A minibinder for a C2H2-type domain-containing protein from Desulfurococcaceae

An exposed stretch of strands and loops asks a binder to do two things at once: cover nonpolar side chains, and accommodate the charges and backbone groups among them that would otherwise contact water. Here a helical minibinder of 69 residues meets such a surface on a C2H2-type domain-containing protein from Desulfurococcaceae.

The target sequence, which may be one domain of the protein, is: MEDPVIVITRYLVLKKLVNDTTTLLAIKDYYVDGLSPSTIGYKYKISKFRVRGYIQRITDKTRNHLIATNIIRRVFPSIMNIEPVVIKVSNKYLCLLCDQTFSTELMAENHLKKKHKDLLNNVVNQIVQSIRKQVS

The starting binder is: NEVSQESEAFGEEAIAAADRYPEDPRFLALAVDYYNRLRAKRQAGATDEEIRALIEEYRPQLEELLRQQ

Structure prediction before any mutation:
């Protein structure tokens, strides 16, 4: 099993790089601020089941709510400082790095993992290193 | 940080304009150019004043494009 700090950080970095701020804020509201999925759903005008879906994807990566909470609390400020490299315009996702477009957020994320792997890994590693210095 | 909120808000204004007037390619071109230059400025360690200057370089351009609609 890969290091859960790296796995969660990569997930959050990808969401910020594709400018999915709503998903990031919902995750923070749940893990850091302790809001219920119902309250979060109301706040962002999305189904509480979509919010539970975000939570499940995080939990699947760590298999432990407390571990996920601790990681997210520590990395989230750094995540929010990332400038996006994908923007959504006219229901398409445009990669600013190479001008390719995608019909879904998942396609844009997969594109970053495949064609911009070094950028993704460098951002993830910088954040992971910075939070590990805070605890040592 | 106040400047980070300002830069994010302007970026969203530029995207919203591109969504509103999709037949005019100049709005998307402005948004793309702004985001690329913002990212380059941040990577170079730009000060808050330099980021504000970038926003104010693009704001009159966006306003003029909107006026022409």
């Amino acid at each position: 099993m890969e290091d859960p700090v790296i796995v969660i950080t990569r997930y959050l970095v990808l969401k910020k790089l594709v400018n999915d701020t709503t998903t990031l804020l919902a995750i923070k509201d749940y893990y850091v601020d302790g809001l219920s999925p119902s309250t979060i759903g109301y706040k962002y005008k999305i189904s509480k089941f979509r919010v539970r879906g975000y939570i499940q994807r995080i939990t699947d990566k760590t298999r432990n709510h407390l571990i996920a909470t601790n990681i997210i609390r520590r990395v989230f400020p750094s995540i929010m400082n990332i400038e996006p490299v994908v923007i959504k315009v006219s229901n398409k996702y445009l990669c600013l790095l190479c001008d390719q477009t995608f019909s879904t957020e998942l396609m844009a994320e997969n594109h970053l993992k495949k064609k911009h792997k070094d950028l993704l890994n460098n951002v993830v590693n910088q954040i992971v290193q910075s939070i590990r210095k805070q605890v040592s | 940080n106040e400047v980070s909120q300002e830069s994010e808000a302007f970026g969203e204004e530029a995207i919203a304009a591109a969504d509103r007037y999709p037949e005019d390619p100049r709005f998307l071109a402005l948004a793309v150019d702004y985001y690329n230059r913002l990212r380059a400025k941040r990577q170079a360690g730009a000060t808050d004043e330099e980021i504000r200057a970038l926003i104010e370089e693009y704001r009159p351009q966006l306003e003029e494009l909107l006026r022409q609609q």

All structures and outcomes here are computed predictions, with no measured affinities behind them.

On the binder's first helix, I15 rests against target I87, while D19 touches target V89 and hydrogen bonds to the backbone of S90. On its second helix, L28 meets target V89, V32 meets target L96, and Y35 lies across target P84, I87 and L96. Binder L38, R39 and R42 gather around target E83, with R42 forming a salt bridge and R39 also reaching target V85.

The first design carries D19N, and the modelled interface improves. The asparagine keeps the hydrogen bond to the backbone of target S90, although the packing against V89 goes. Elsewhere, binder E12 gains a hydrogen bond to the target's own N19. A neutral amide may be cheaper than a carboxylate to withdraw from water beside this loop. D19N is carried forward.

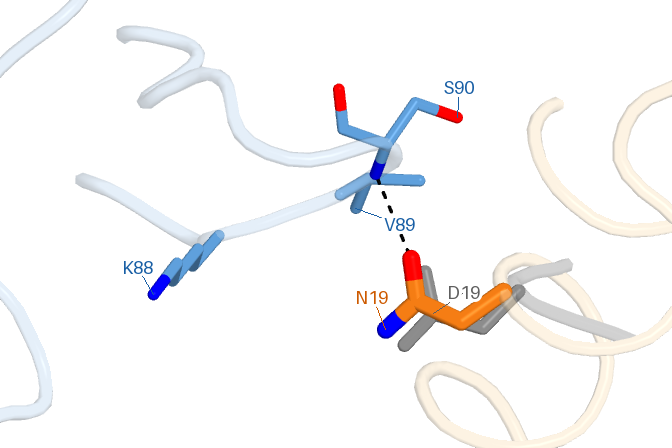
D19N beside target K88, V89 and S90, with the old side chain in gray, the new one in orange and target residues in blue. Only one of the repeated predictions is pictured each time, with dashes for its possible hydrogen bonds; the text counts only contacts that most of the models share.

With R39F, on the second helix, the modelled interface deteriorates sharply. In the best design so far, the arginine only grazes target E83, P84, V85, L96 and L97, yet with phenylalanine the binder cannot be placed reliably. Such light contacts do not account for so large a loss.

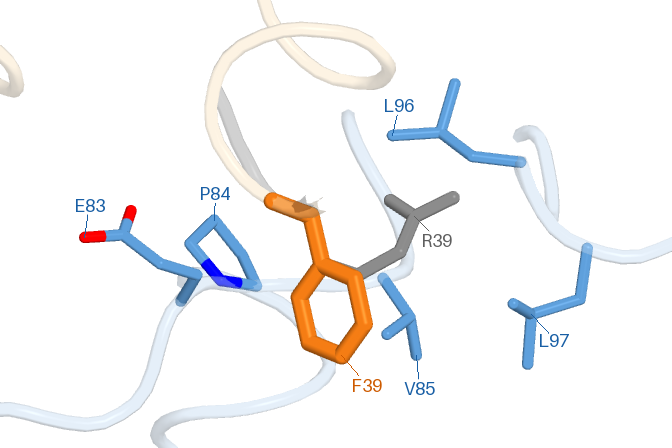
R39F, overlaid on the earlier design's pose, near target E83, P84, V85, L96 and L97.

R39K underperforms in silico by a wide margin. Lysine preserves the positive charge near target E83, but the arginine's glancing contacts give way to an uncertain binding arrangement. Charge alone is apparently not what this position supplies, and arginine stays.

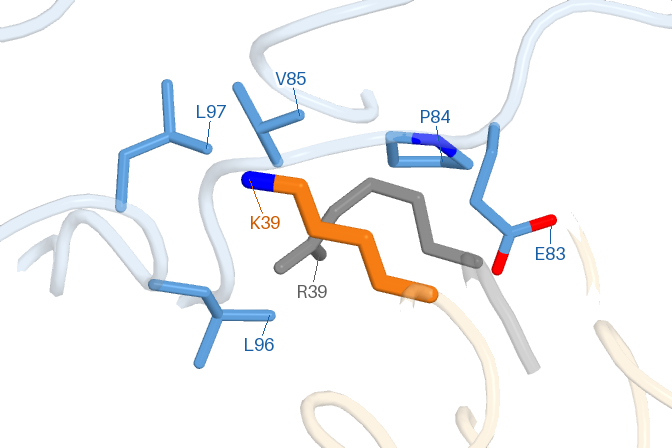
R39K near target E83, P84, V85, L96 and L97.

The next design pairs P22G, in a binder loop, with R42Y, on the second helix, and the modelled interface deteriorates greatly. The proline brushes target S90, whereas glycine has no lasting contact. Tyrosine still lies against target E83 but cannot replace the arginine's salt bridge. Both the lost ion pair and a more flexible loop are plausible costs, and this design does not separate them.

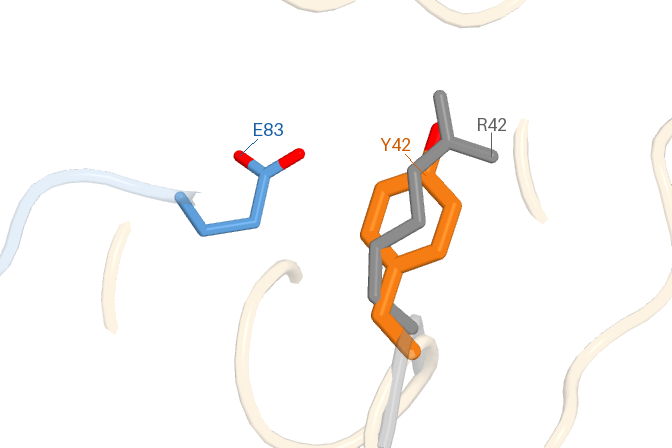
R42Y beside target E83.

Together, L28Y and N36M strongly underperform in silico. Before these second-helix mutations, L28 rests on target V89 and N36 just reaches target L96; afterwards, no dependable complex emerges. The larger side chains may fit poorly, but neither can be singled out, and neither is kept.

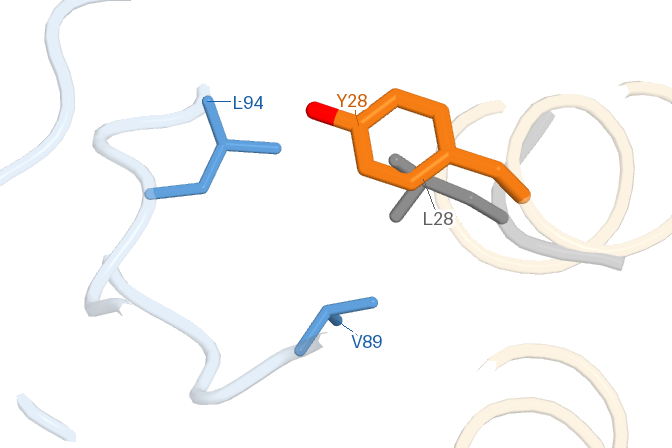
L28Y beside target V89 and L94.

R39Q makes the modelled interface deteriorate severely. Glutamine can donate hydrogen bonds, but it is neutral and shorter than the arginine that skims target E83 to V85, L96 and L97. The binder's placement becomes uncertain, suggesting that polarity alone is no substitute either.

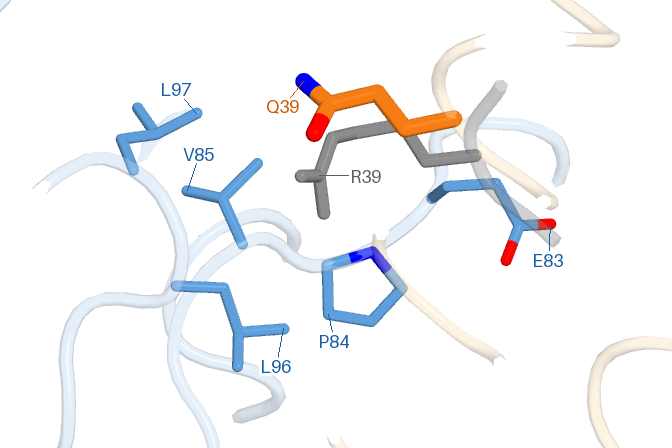
R39Q near target E83, P84, V85, L96 and L97.

A design combining A18R on the first helix with Y35F on the second underperforms heavily in silico. The binder docks differently. Where A18 scarcely reaches target V89, the arginine forms a salt bridge with target E83 and a hydrogen bond to the backbone of N81. The ring at binder position 35 leaves target P84 and I87 and sits on L96 and L97. Attractive new contacts can thus accompany a poorer overall arrangement, though which mutation drives the shift is unresolved.

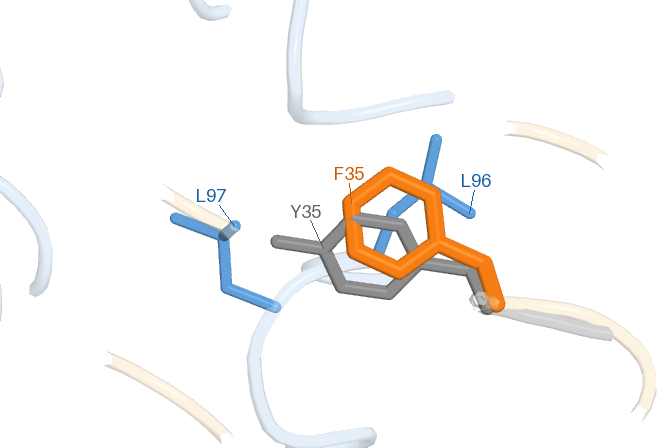
Y35F near target L96 and L97, with the old binder overlaid on the new pose.

E12Q, on the first helix, leaves the modelled interface essentially unchanged. The glutamate's hydrogen bond to target N19 fades to a marginal contact with glutamine. That bond appears to contribute little, or its loss is offset by removing the charge. The design with D19N alone remains the best so far.

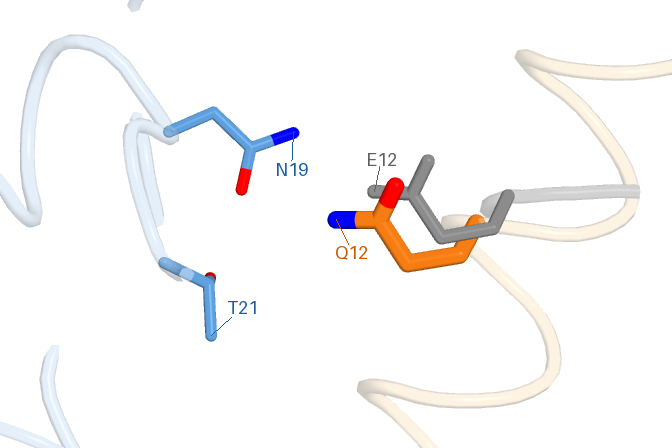
E12Q beside target N19 and T21.

With the binder mutation N19M, the modelled interface deteriorates drastically. Asparagine hydrogen bonds to the backbone of target S90, while the methionine design finds no reliable position on the target. Aspartate and asparagine both make this bond, which suggests that the site needs a short polar side chain able to engage the main chain.

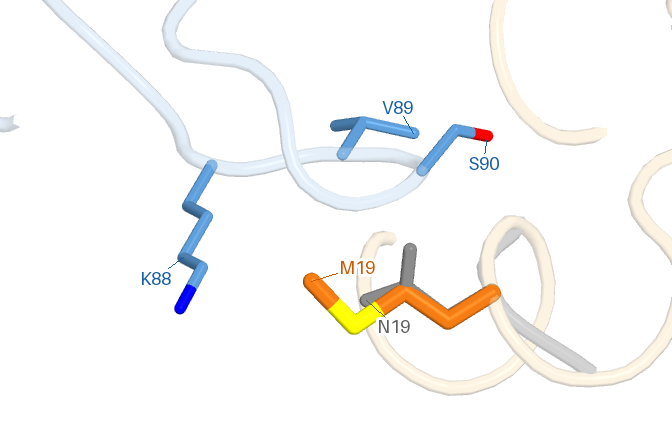
Binder N19M, overlaid on the earlier design's pose, near target K88, V89 and S90.

N36I greatly underperforms in silico. The asparagine makes only a faint contact with target L96, and isoleucine, though a natural partner for leucine, leaves the docking uncertain. Its branched shape might crowd the site, but the contacts offer no clear explanation.

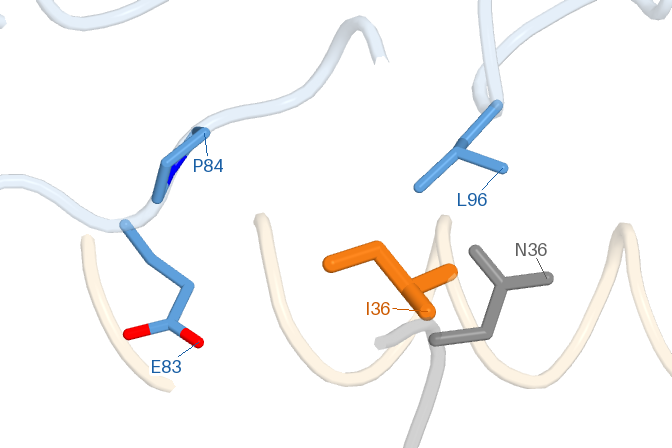
N36I near target E83, P84 and L96.

Shortening a first-helix side chain through E8D gives about the same performance in silico. Glutamate lightly touches target K16 and T21. Aspartate forms a salt bridge with K16 but also lies near the negative charge of target E83. Attraction and repulsion may roughly cancel, and the mutation is not adopted.

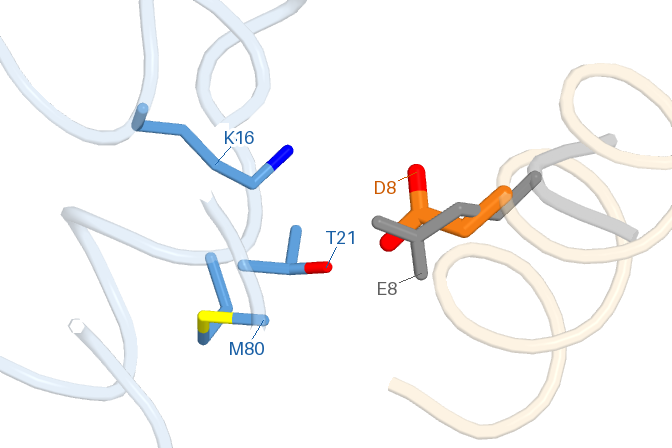
E8D near target K16, T21 and M80.

E8A outperforms the best design so far in silico. The faint contacts with target K16 and T21 disappear, and alanine makes no persistent ones, so no new interaction explains the gain. Alanine favors helices, and it removes a negative charge that both glutamate and aspartate bring to this region; either effect could help. E8A is carried forward with D19N.

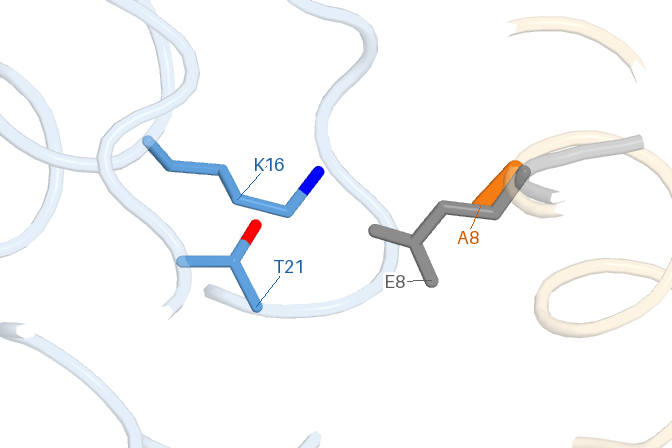
E8A near target K16 and T21.

On introducing Y35R, the modelled interface deteriorates steeply. Tyrosine spans target P84, I87 and L96, whereas arginine retains only L96 and forms a salt bridge with target E83. Binder R42 meanwhile loses its packing against E83, and binder S4 loses a hydrogen bond to target N81. The new ion pair seems a poor exchange for a ring that covers the nonpolar patch.

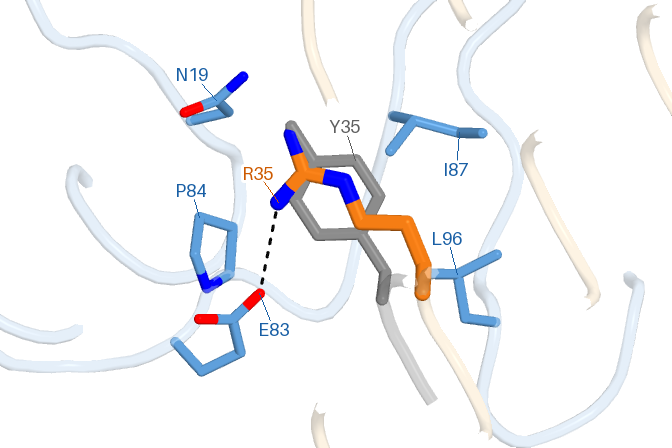
Y35R among target N19, E83, P84, I87 and L96.

Y35H combined with R42Y underperforms in silico by a large margin. Histidine holds target I87 and L96 but misses P84, and the tyrosine at binder position 42 hardly reaches target E83, with no salt bridge. Binder N19 gains a hydrogen bond to the backbone of target K88, while binder S4 loses its bond to target N81. R42Y has now appeared in two much poorer designs, but never alone, so its share of the loss is unknown.

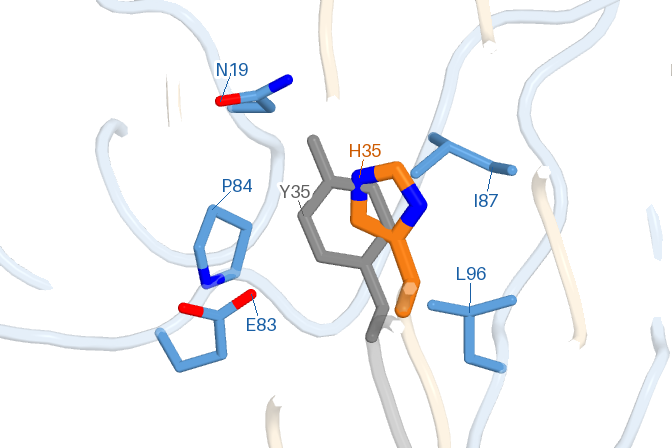
Y35H among target N19, E83, P84, I87 and L96.

When E12N and L28E are made together, the modelled interface improves. Binder N12 preserves the hydrogen bond to target N19. Binder E28 packs against target V89 as leucine does, and adds a hydrogen bond to S90 and a salt bridge with K92. Binder N19 also gains a bond to the backbone of target K88. Glutamate seems suited to this boundary, with methylene groups for the valine and a carboxylate for the polar residues beyond, although the gain belongs to the pair of mutations. Both join E8A and D19N.

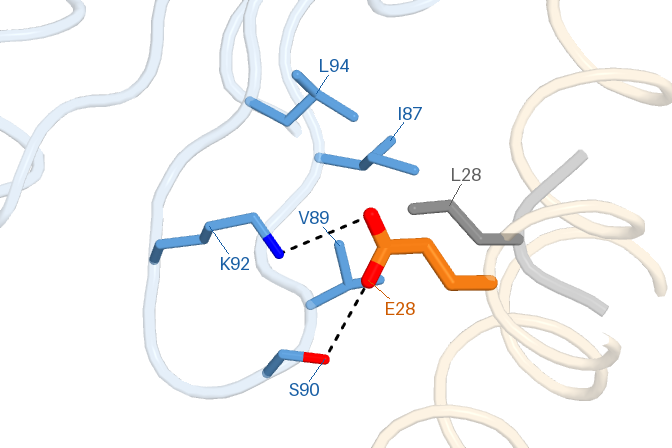
L28E near target I87, V89, S90, K92 and L94.

The modelled interface holds level with L38M, on the second helix. Methionine lies against target E83 just as leucine does, so either nonpolar side chain appears adequate. Leucine is retained.

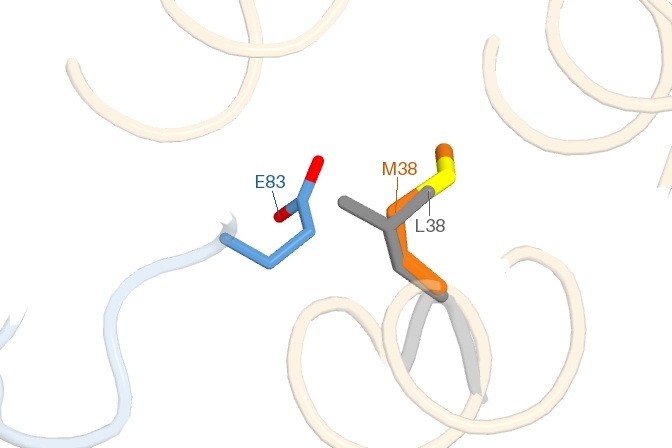
L38M beside target E83.

R39M underperforms in silico. In the best design so far, arginine rests against target L97; methionine contacts V85 and L96 instead. The loss is smaller than with phenylalanine, lysine or glutamine, but the binder has changed elsewhere since those designs, so methionine is not necessarily the better substitute. Arginine's combination of length and a broad charged group may be what all four lack.

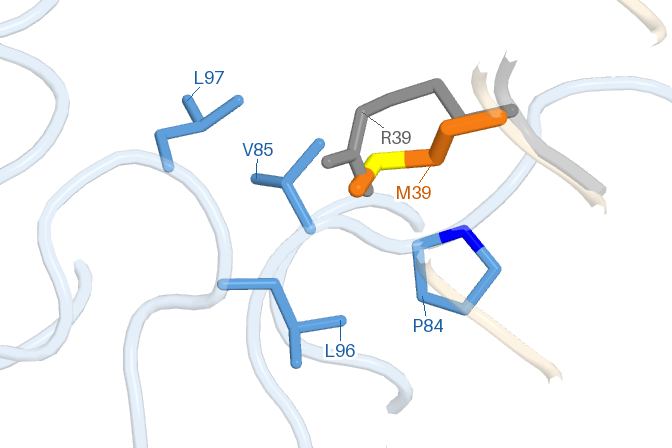
R39M near target P84, V85, L96 and L97.

S7A, on the first helix, performs much like the best design so far in silico. The serine's slight contact with target E83 vanishes, as does the packing of binder R42 against that residue. Neither change appears costly here, but with no clear gain the serine stays.

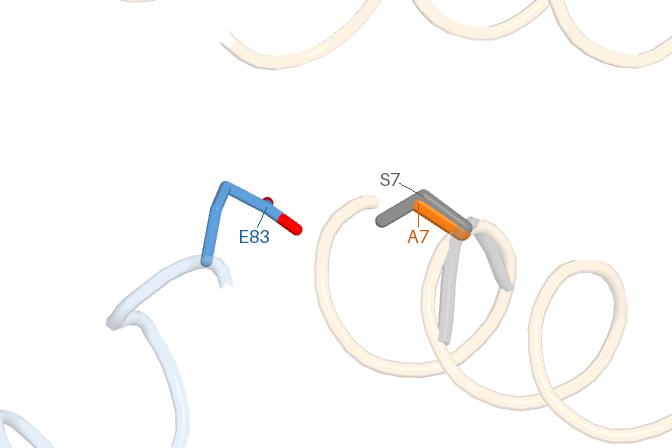
S7A near target E83.

The best design overall carries E8A, E12N, D19N and L28E. It far outperforms the starting binder in silico, and its interface is predicted with confidence.

Its sequence is: NEVSQESAAFGNEAIAAANRYPEDPRFEALAVDYYNRLRAKRQAGATDEEIRALIEEYRPQLEELLRQQ

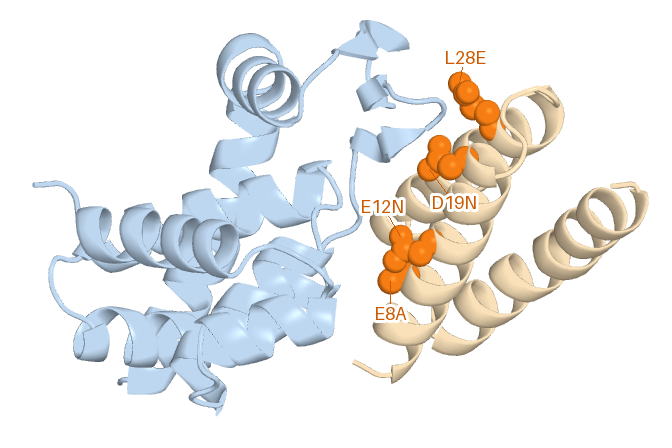
The whole final complex, with the target in pale blue, the binder in pale orange and the side chains that differ from the start as orange spheres.

For this target, the predictions favor a nonpolar center bordered by well-placed polar groups. In the center, binder I15 covers target I87 and V89, V32 meets target L96, and Y35 spans target P84, I87 and L96. On one side, asparagine at binder position 19 engages the backbone of target K88 and S90, and glutamate at position 28, introduced together with N12, reaches target V89, S90 and K92. On the other, binder R42 pairs with target E83, with leucine or methionine at position 38 alongside, and arginine is preferred at position 39, against target L97. Binder S4 and N12 add hydrogen bonds to target N81 and N19 respectively, while position 8 does better with alanine than with an acid.

The predictions disfavor replacing binder R39, even where its contacts look slight, and exchanging the ring at position 35 for arginine. They also disfavor the nonpolar replacements tried for binder N19 and N36, and give reason for caution about giving up the R42 salt bridge. An added ion pair is most promising when the existing nonpolar packing survives beside it.